# Shaping a minibinder for an ArsR-family regulator

Our target was an ArsR-family transcriptional regulator from Thermodesulfobacteriota: MKINCEIFSSLFKALSEEIRLRILALLASSTTSAKGELCVCDIMSALDIPQSTASRHLAHLRGAGLVKGRRKGAWTYYRLVQDGEGPWKWLEQALNDLRRECPQIRQDLEALKRYLLTKQDAC

Our starting point was a minibinder of 69 residues: MTKKEKAYLLLVIMDFMAAVVLSQISDPELKEEVAEDFLEVLKKIAKNGVSEKFFNEQAKRVEEMAKAN

Backbone model:
């Protein structure tokens, strides 16, 4: 048996924080749209957290391989990693399933929807 | 978050982590034993207010991974 302890430890650390799980749930819900991506401002608004907090948690998720960043002009857009096989595809669906059972996740998604409908500029 | 919401989140995390571990095991007998252990842990988490429907939806993935040898 060959288990990669570094990857396992990194994933556990990244998934051990409520704010990071809520970020992942936001990103998982966005994969059903044509964009599939959110910028840091979208996450800040949906979760009502400062930029420094959002950026720190996104860096943590990116370092663990759960999130990818893409630059477009002055903005960085984030998406859930979907390049992996098996378990990685399941994570997106599992996070979306949480919406049915977790009022906090539904509240975050509603706040995101309100922000996206009213924002006039990119991040 | 409520205690019940945390149980749902923990179930999702542990189910994902179980699948990652199982994907790295090539010995089918070991994979089956580890999968059974993970399913027992997931069941214990689910006793903290997770619906049976939600548990069954998540646990299916671990079961399928165990059979993929």
């Amino acid at each position: 048996m060959k288990i990669n302890c570094e990857i396992f430890s990194s994933l556990f650390k990244a998934l051990s924080e409520e704010i990071r799980l809520r970020i992942l749930a936001l990103l998982a819900s966005s994969t059903t749209s044509a964009k599939g991506e959110l910028c840091v401002c979208d996450i800040m608004s949906a979760l009502d957290i400062p930029q420094s907090t959002a950026s720190r948690h996104l860096a943590h998720l990116r370092g663990a391989g759960l999130v990818k960043g893409r630059r477009k002009g002055a903005w960085t857009y984030y998406r859930l990693v979907q390049d992996g096989e098996g378990p990685w595809k399941w994570l997106e669906q599992a996070l979306n399933d949480l919406r049915r059972e977790c009022p906090q996740i539904r509240q975050d998604l509603e706040a995101l929807k309100r922000y996206l409908l009213t924002k006039q500029d990119a991040c | 978050m409520t205690k019940k919401e945390k149980a749902y989140l923990l179930l999702v995390i542990m189910d994902f982590m179980a699948a990652v571990v199982l994907s790295q095991i090539s010995d089918p007998e070991l994979k089956e034993e580890v999968a059974e252990d993970f399913l027992e842990v997931l069941k214990k988490i689910a006793k903290n207010g997770v619906s049976e429907k939600f548990f069954n939806e998540q646990a299916k993935r671990v079961e399928e991974m165990a059979k993929a040898n």

The site was largely helical and hydrophobic, lined by target residues F8, L11, L15, L21, W90 and L98 and bordered by the acidic E18, D97 and E101. The binder laid its first helix along this surface, while its third helix met the stretch from target W90 to E101.

All structures and outcomes here were computed, with binding judged from modelled complexes rather than measured. Each variant was built on the incumbent, the best design up to that point, and every mutation was in the binder.

## 1. Y8L and R61D

Binder Y8 hydrogen-bonded to target E101 and touched C102, while binder R61 lay against target W90, Q93 and A94 and formed a salt bridge with D97. With both replaced, the variant ranked far worse, and the starting design stayed. No reliable binding pose emerged. Losing polar partners was a plausible cause, though this comparison could not divide the blame.

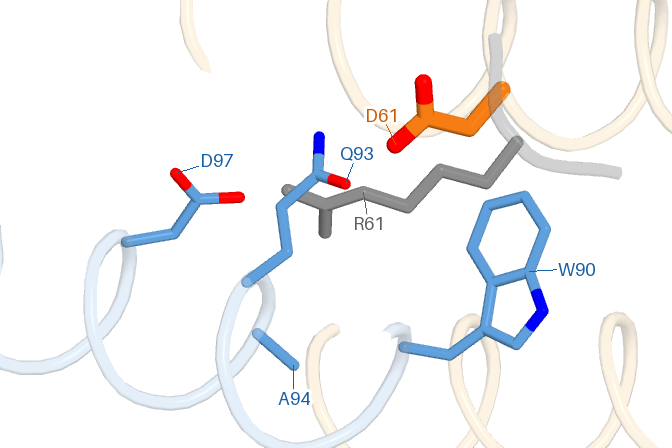
R61D, with the old side chain in gray, the new one in orange, and target W90, Q93, A94 and D97 in blue. These views use one predicted model apiece and draw its polar contacts as dashes; the text counts only contacts that most of the models share.

## 2. V20L and K60S

In the binder's first helix, V20 rested on target P87; in its third, K60 had no lasting partner on the target. The pair was predicted to be helpful and became part of the incumbent. Binder L20 now reached target I3 as well, and binder Q24 gained a hydrogen bond to the backbone of target M1. Since binder S60 stayed out of the interface, the longer hydrophobic side chain seemed the likelier contributor, although neither mutation was tried alone.

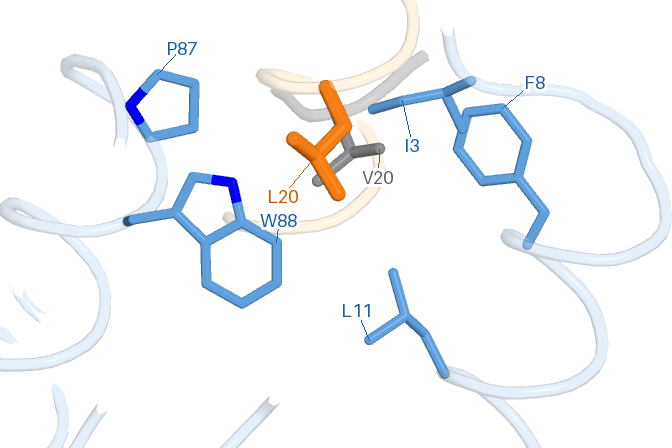
V20L beside target I3, F8, L11, P87 and W88.

## 3. R61D

What about R61D by itself? In the incumbent, the arginine touched target W90 and Q93 and paired with D97. The swap was predicted to be very harmful, left no dependable pose, and was dropped. It probably replaced an attraction to target D97 with repulsion, in a spot where binder E57 already brought a negative charge.

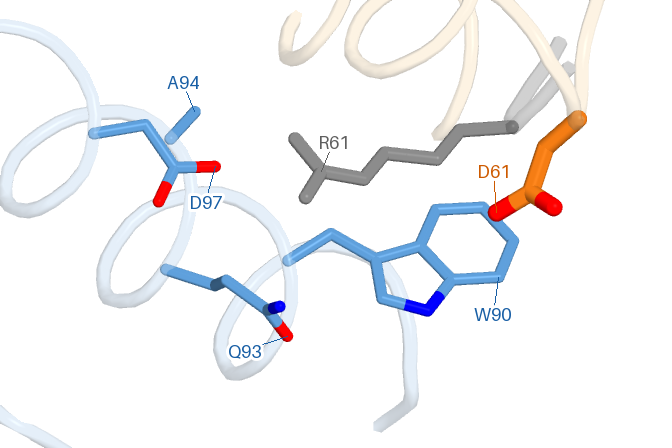
R61D laid onto the earlier design's pose, near target W90, Q93, A94 and D97.

## 4. E5N and D15K

Both mutations fell in the first helix. Binder E5 touched target C102 and P103 and hydrogen-bonded to the backbone of Q104, whereas binder D15 made no consistent contact. This variant ranked far below the incumbent and could not be placed with confidence. Together the mutations made the helix more positive, but the contacts did not reveal which one mattered.

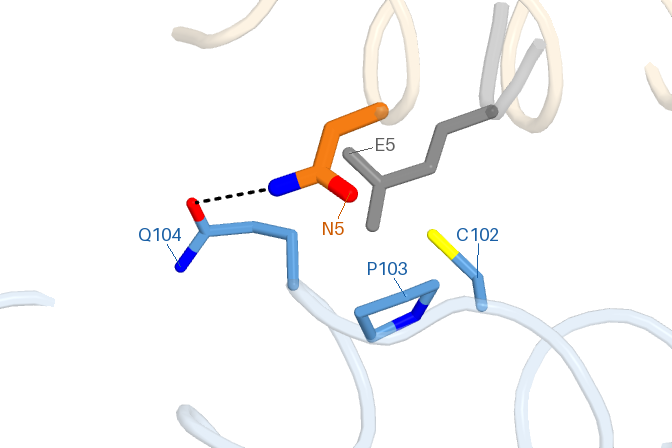
E5N next to target C102, P103 and Q104.

## 5. K4E

Here a charge was reversed at binder K4, a first-helix residue with no regular hold on the target. The mutation ranked worse and was set aside. The glutamate found no partner either, yet binder M1 lost target I105, binder A19 lost target W90, and binder Q24 lost its hydrogen bond to target M1. A small shift of the whole helix may have been responsible; no direct contact explained it.

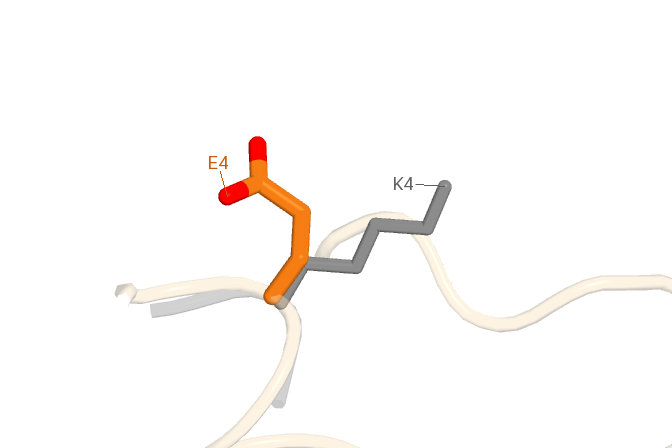
K4E, with no target residue close enough to be drawn.

## 6. E5W and F16L

Binder E5 lay along target C102 to Q104, and binder F16, midway along the first helix, nestled among target L15, P87, W88 and L91. Enlarging the first and shrinking the second was predicted to be strongly harmful, with no convincing complex. Tryptophan might have crowded its neighbors, or leucine might have underfilled the hydrophobic patch.

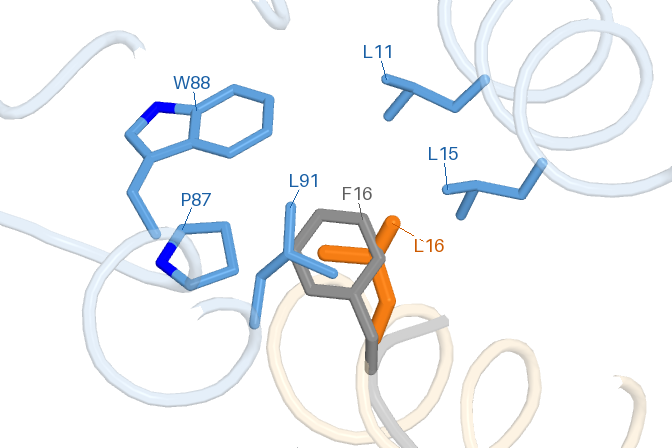
F16L among target L11, L15, P87, W88 and L91.

## 7. E5T, L20M and Q24W

Three first-helix residues changed together. Binder E5 held the backbone of target Q104, binder L20 touched target I3 and P87, and binder Q24 hydrogen-bonded to the backbone of target M1 and I3. The result ranked much worse, and its pose was uncertain. Tryptophan could hardly have reproduced glutamine's hydrogen bonding, but that was only one possible cause.

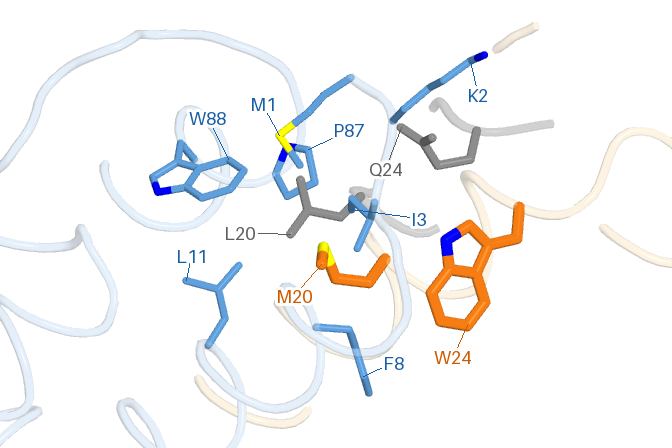
L20M and Q24W near target M1, I3, F8, L11 and P87.

## 8. V12E

Binder V12 pointed from the first helix onto target A94 and L98. Glutamate here was predicted to be very harmful, so the incumbent stood. The model settled on no trustworthy arrangement, most likely because burying a charge against these nonpolar side chains was too costly.

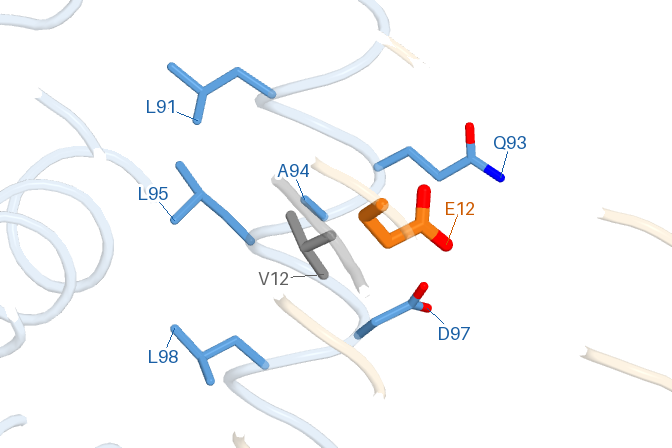
V12E facing target L91, A94, L95, D97 and L98.

## 9. M1Y, E5A and Y8I

At the binder's tip, M1 lay against target E18, R22, Q104 and I105, while binder E5 and Y8 hydrogen-bonded to target Q104 and E101, respectively. The triple mutant ranked far worse and lacked a credible pose. Neither alanine nor isoleucine could supply those side-chain hydrogen bonds, and tyrosine changed the shape of the tip, so several explanations remained open.

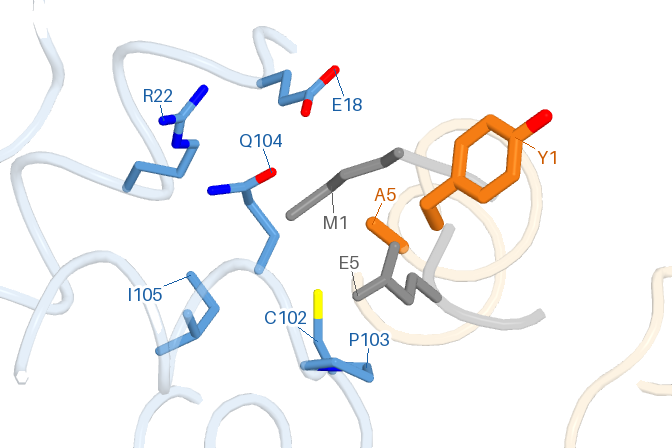
M1Y and E5A near target E18, R22, C102, P103, Q104 and I105.

## 10. M1H, V12L and M17W

This variant altered binder M1, beside target E18 and R22, and enlarged two first-helix residues: binder V12, on target A94 and L98, and binder M17, on target F8, L11 and F12. The combination was predicted to be highly harmful, with no well-defined binding mode. Overcrowding was conceivable, but so was a poor fit for histidine.

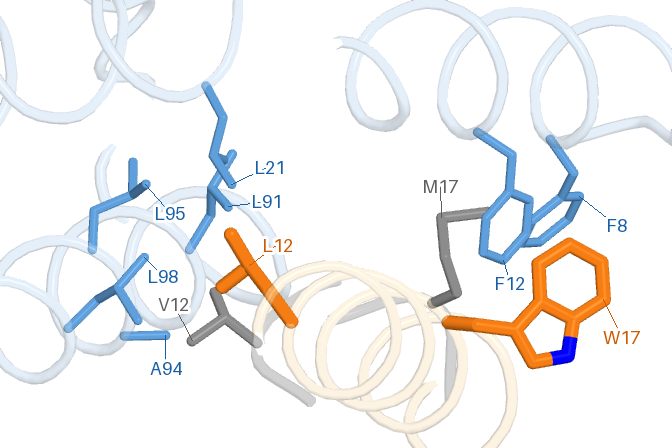
M17W and V12L against target F8, F12, L21, A94 and L98.

## 11. M1H

Now M1H came alone, replacing the flexible methionine that spanned target E18, R22, Q104 and I105. It ranked far worse and was discarded. Histidine hydrogen-bonded to target E18 but let go of the other three. Binder L9 also lost target L98, and binder Y8 traded target C102 for L98. Apparently the new hydrogen bond did not repay the lost packing.

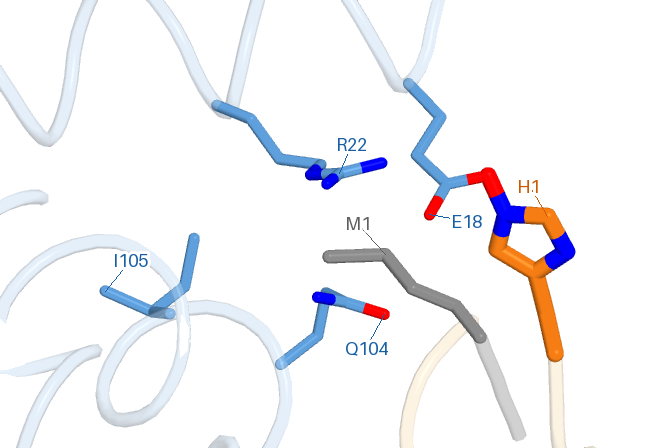
M1H beside target E18, R22, Q104 and I105.

## 12. E57K and R61D

On the third helix, binder E57 formed a salt bridge with target R100 while sitting near target D97, the partner of binder R61. Reversing both charges was predicted to be harmless: the variant ranked about level with the incumbent, which kept its place.

Binder K57 took over the salt bridge to target D97, and binder D61 touched target W90 despite the nearby like charge. Set this beside variant 3: adding E57K had cancelled a large penalty. The inference was that target D97 needed a positive partner, which either position could provide.

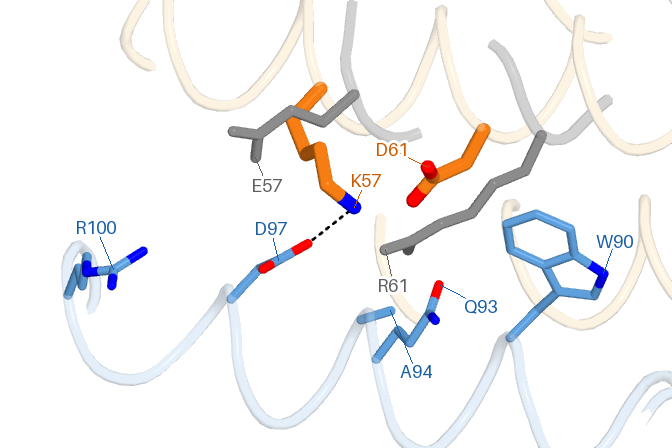
R61D and E57K opposite target W90, Q93, A94, D97 and R100.

## 13. M1F, L20K and R61Y

These mutations were spread across the interface, at binder M1 near target E18 and I105, binder L20 on target I3 and P87, and binder R61 paired with target D97. The variant ranked far behind the incumbent, with no secure placement. It put a charge on a hydrophobic patch and removed the positive partner of target D97, although these effects could not be separated from that of M1F.

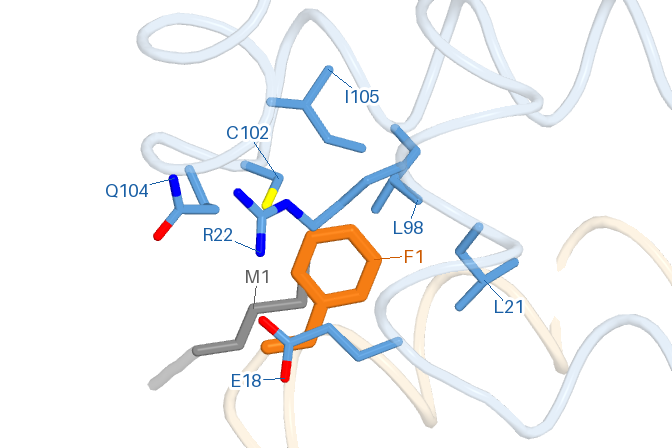
M1F near target E18, L21, R22, Q104 and I105.

## 14. E5N, E57K and R61D

The double reversal returned, removing the original salt bridges to target R100 and D97, now with a change at binder E5, which touched target C102 and P103 and bonded to Q104. This variant ranked better, and all three mutations were carried forward.

Binder N5 kept the backbone hydrogen bond and also packed against target Q104, while binder K57 again paired with target D97. Binder Y8 lost its hydrogen bond to target E101 but gained contact with L98 and P103. Only E5N distinguished this from variant 12, so it appeared to supply the gain in this setting, perhaps because a shorter, neutral side chain fitted more closely. That cast suspicion for variant 4 on D15K or on the different background.

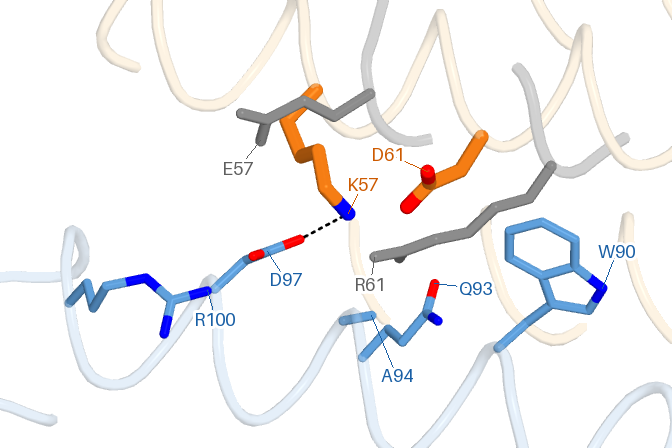
R61D and E57K with target W90, Q93, A94, D97 and R100.

## 15. L9F

Binder L9, in the first helix, sat on target L21 and L98. Phenylalanine was predicted to be helpful, giving us a new incumbent. The ring kept both contacts and extended to target E18, R22, C102, Q104 and I105, while binder M1 gave up target Q104. It seemed to fill room that leucine had left, including surface that the methionine had covered.

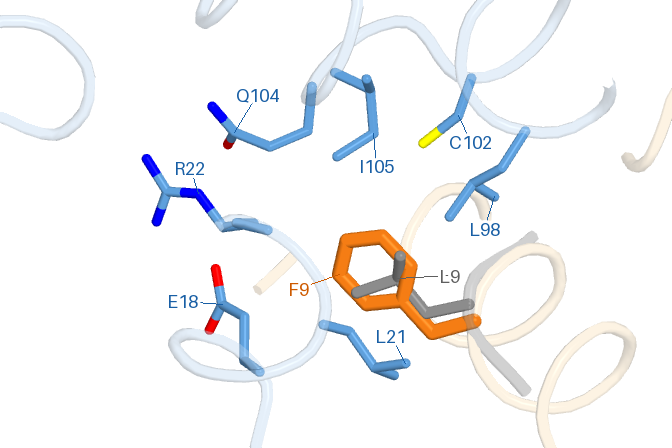
L9F among target E18, L21, R22, L98, C102, Q104 and I105.

## 16. A68E

Binder A68, in the C-terminal loop, had no persistent contact with the target. Glutamate was predicted to be harmless but no real improvement, and was not kept. It formed a salt bridge with target K89 and touched W90, while binder S23 lost target P87 and binder Q24 lost its bond to target M1. Those losses may have offset the gains.

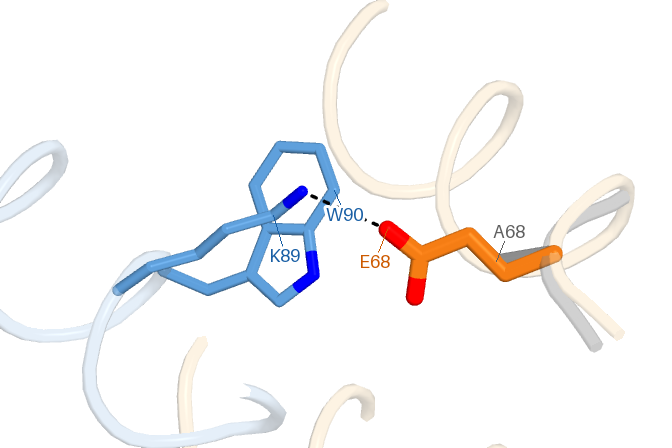
A68E beside target K89 and W90.

## What the target wanted

The best design was variant 15, carrying E5N, L9F, V20L, E57K, K60S and R61D. It ranked far better than the start and had a confidently predicted interface.

Its sequence was: MTKKNKAYFLLVIMDFMAALVLSQISDPELKEEVAEDFLEVLKKIAKNGVSEKFFNKQASDVEEMAKAN

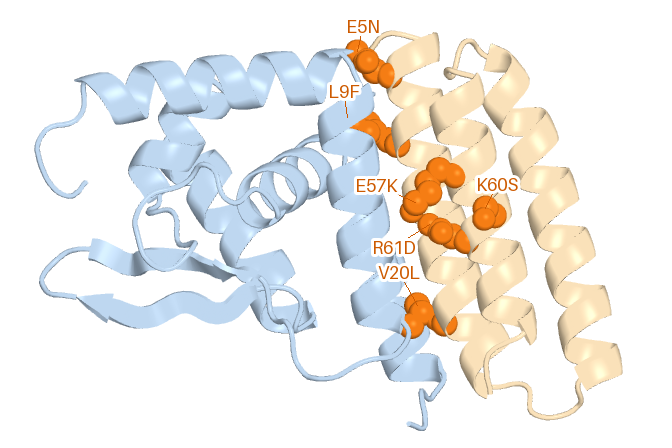
The whole final complex, with the target in pale blue, the binder in pale orange, and side chains that differ from the start as orange spheres.

The predictions favored a hydrophobic face on the binder's first helix: an aromatic ring at 9, a compact nonpolar residue at 12, and I13, F16, M17, L20 and V21 continuing the stripe, though not all were tested individually. At either end, the amides of binder N5 and Q24 held the target's backbone. Binder Y8 added aromatic packing, and methionine was preferred to histidine at position 1.

On the third helix, binder F54 and M65 supplied packing, and the predictions favored a positive side chain, at 57 or 61, within reach of target D97. They disfavored leaving that aspartate without a positive partner, burying a charge at binder position 12, making position 4 acidic, and trading broad packing for a lone hydrogen bond.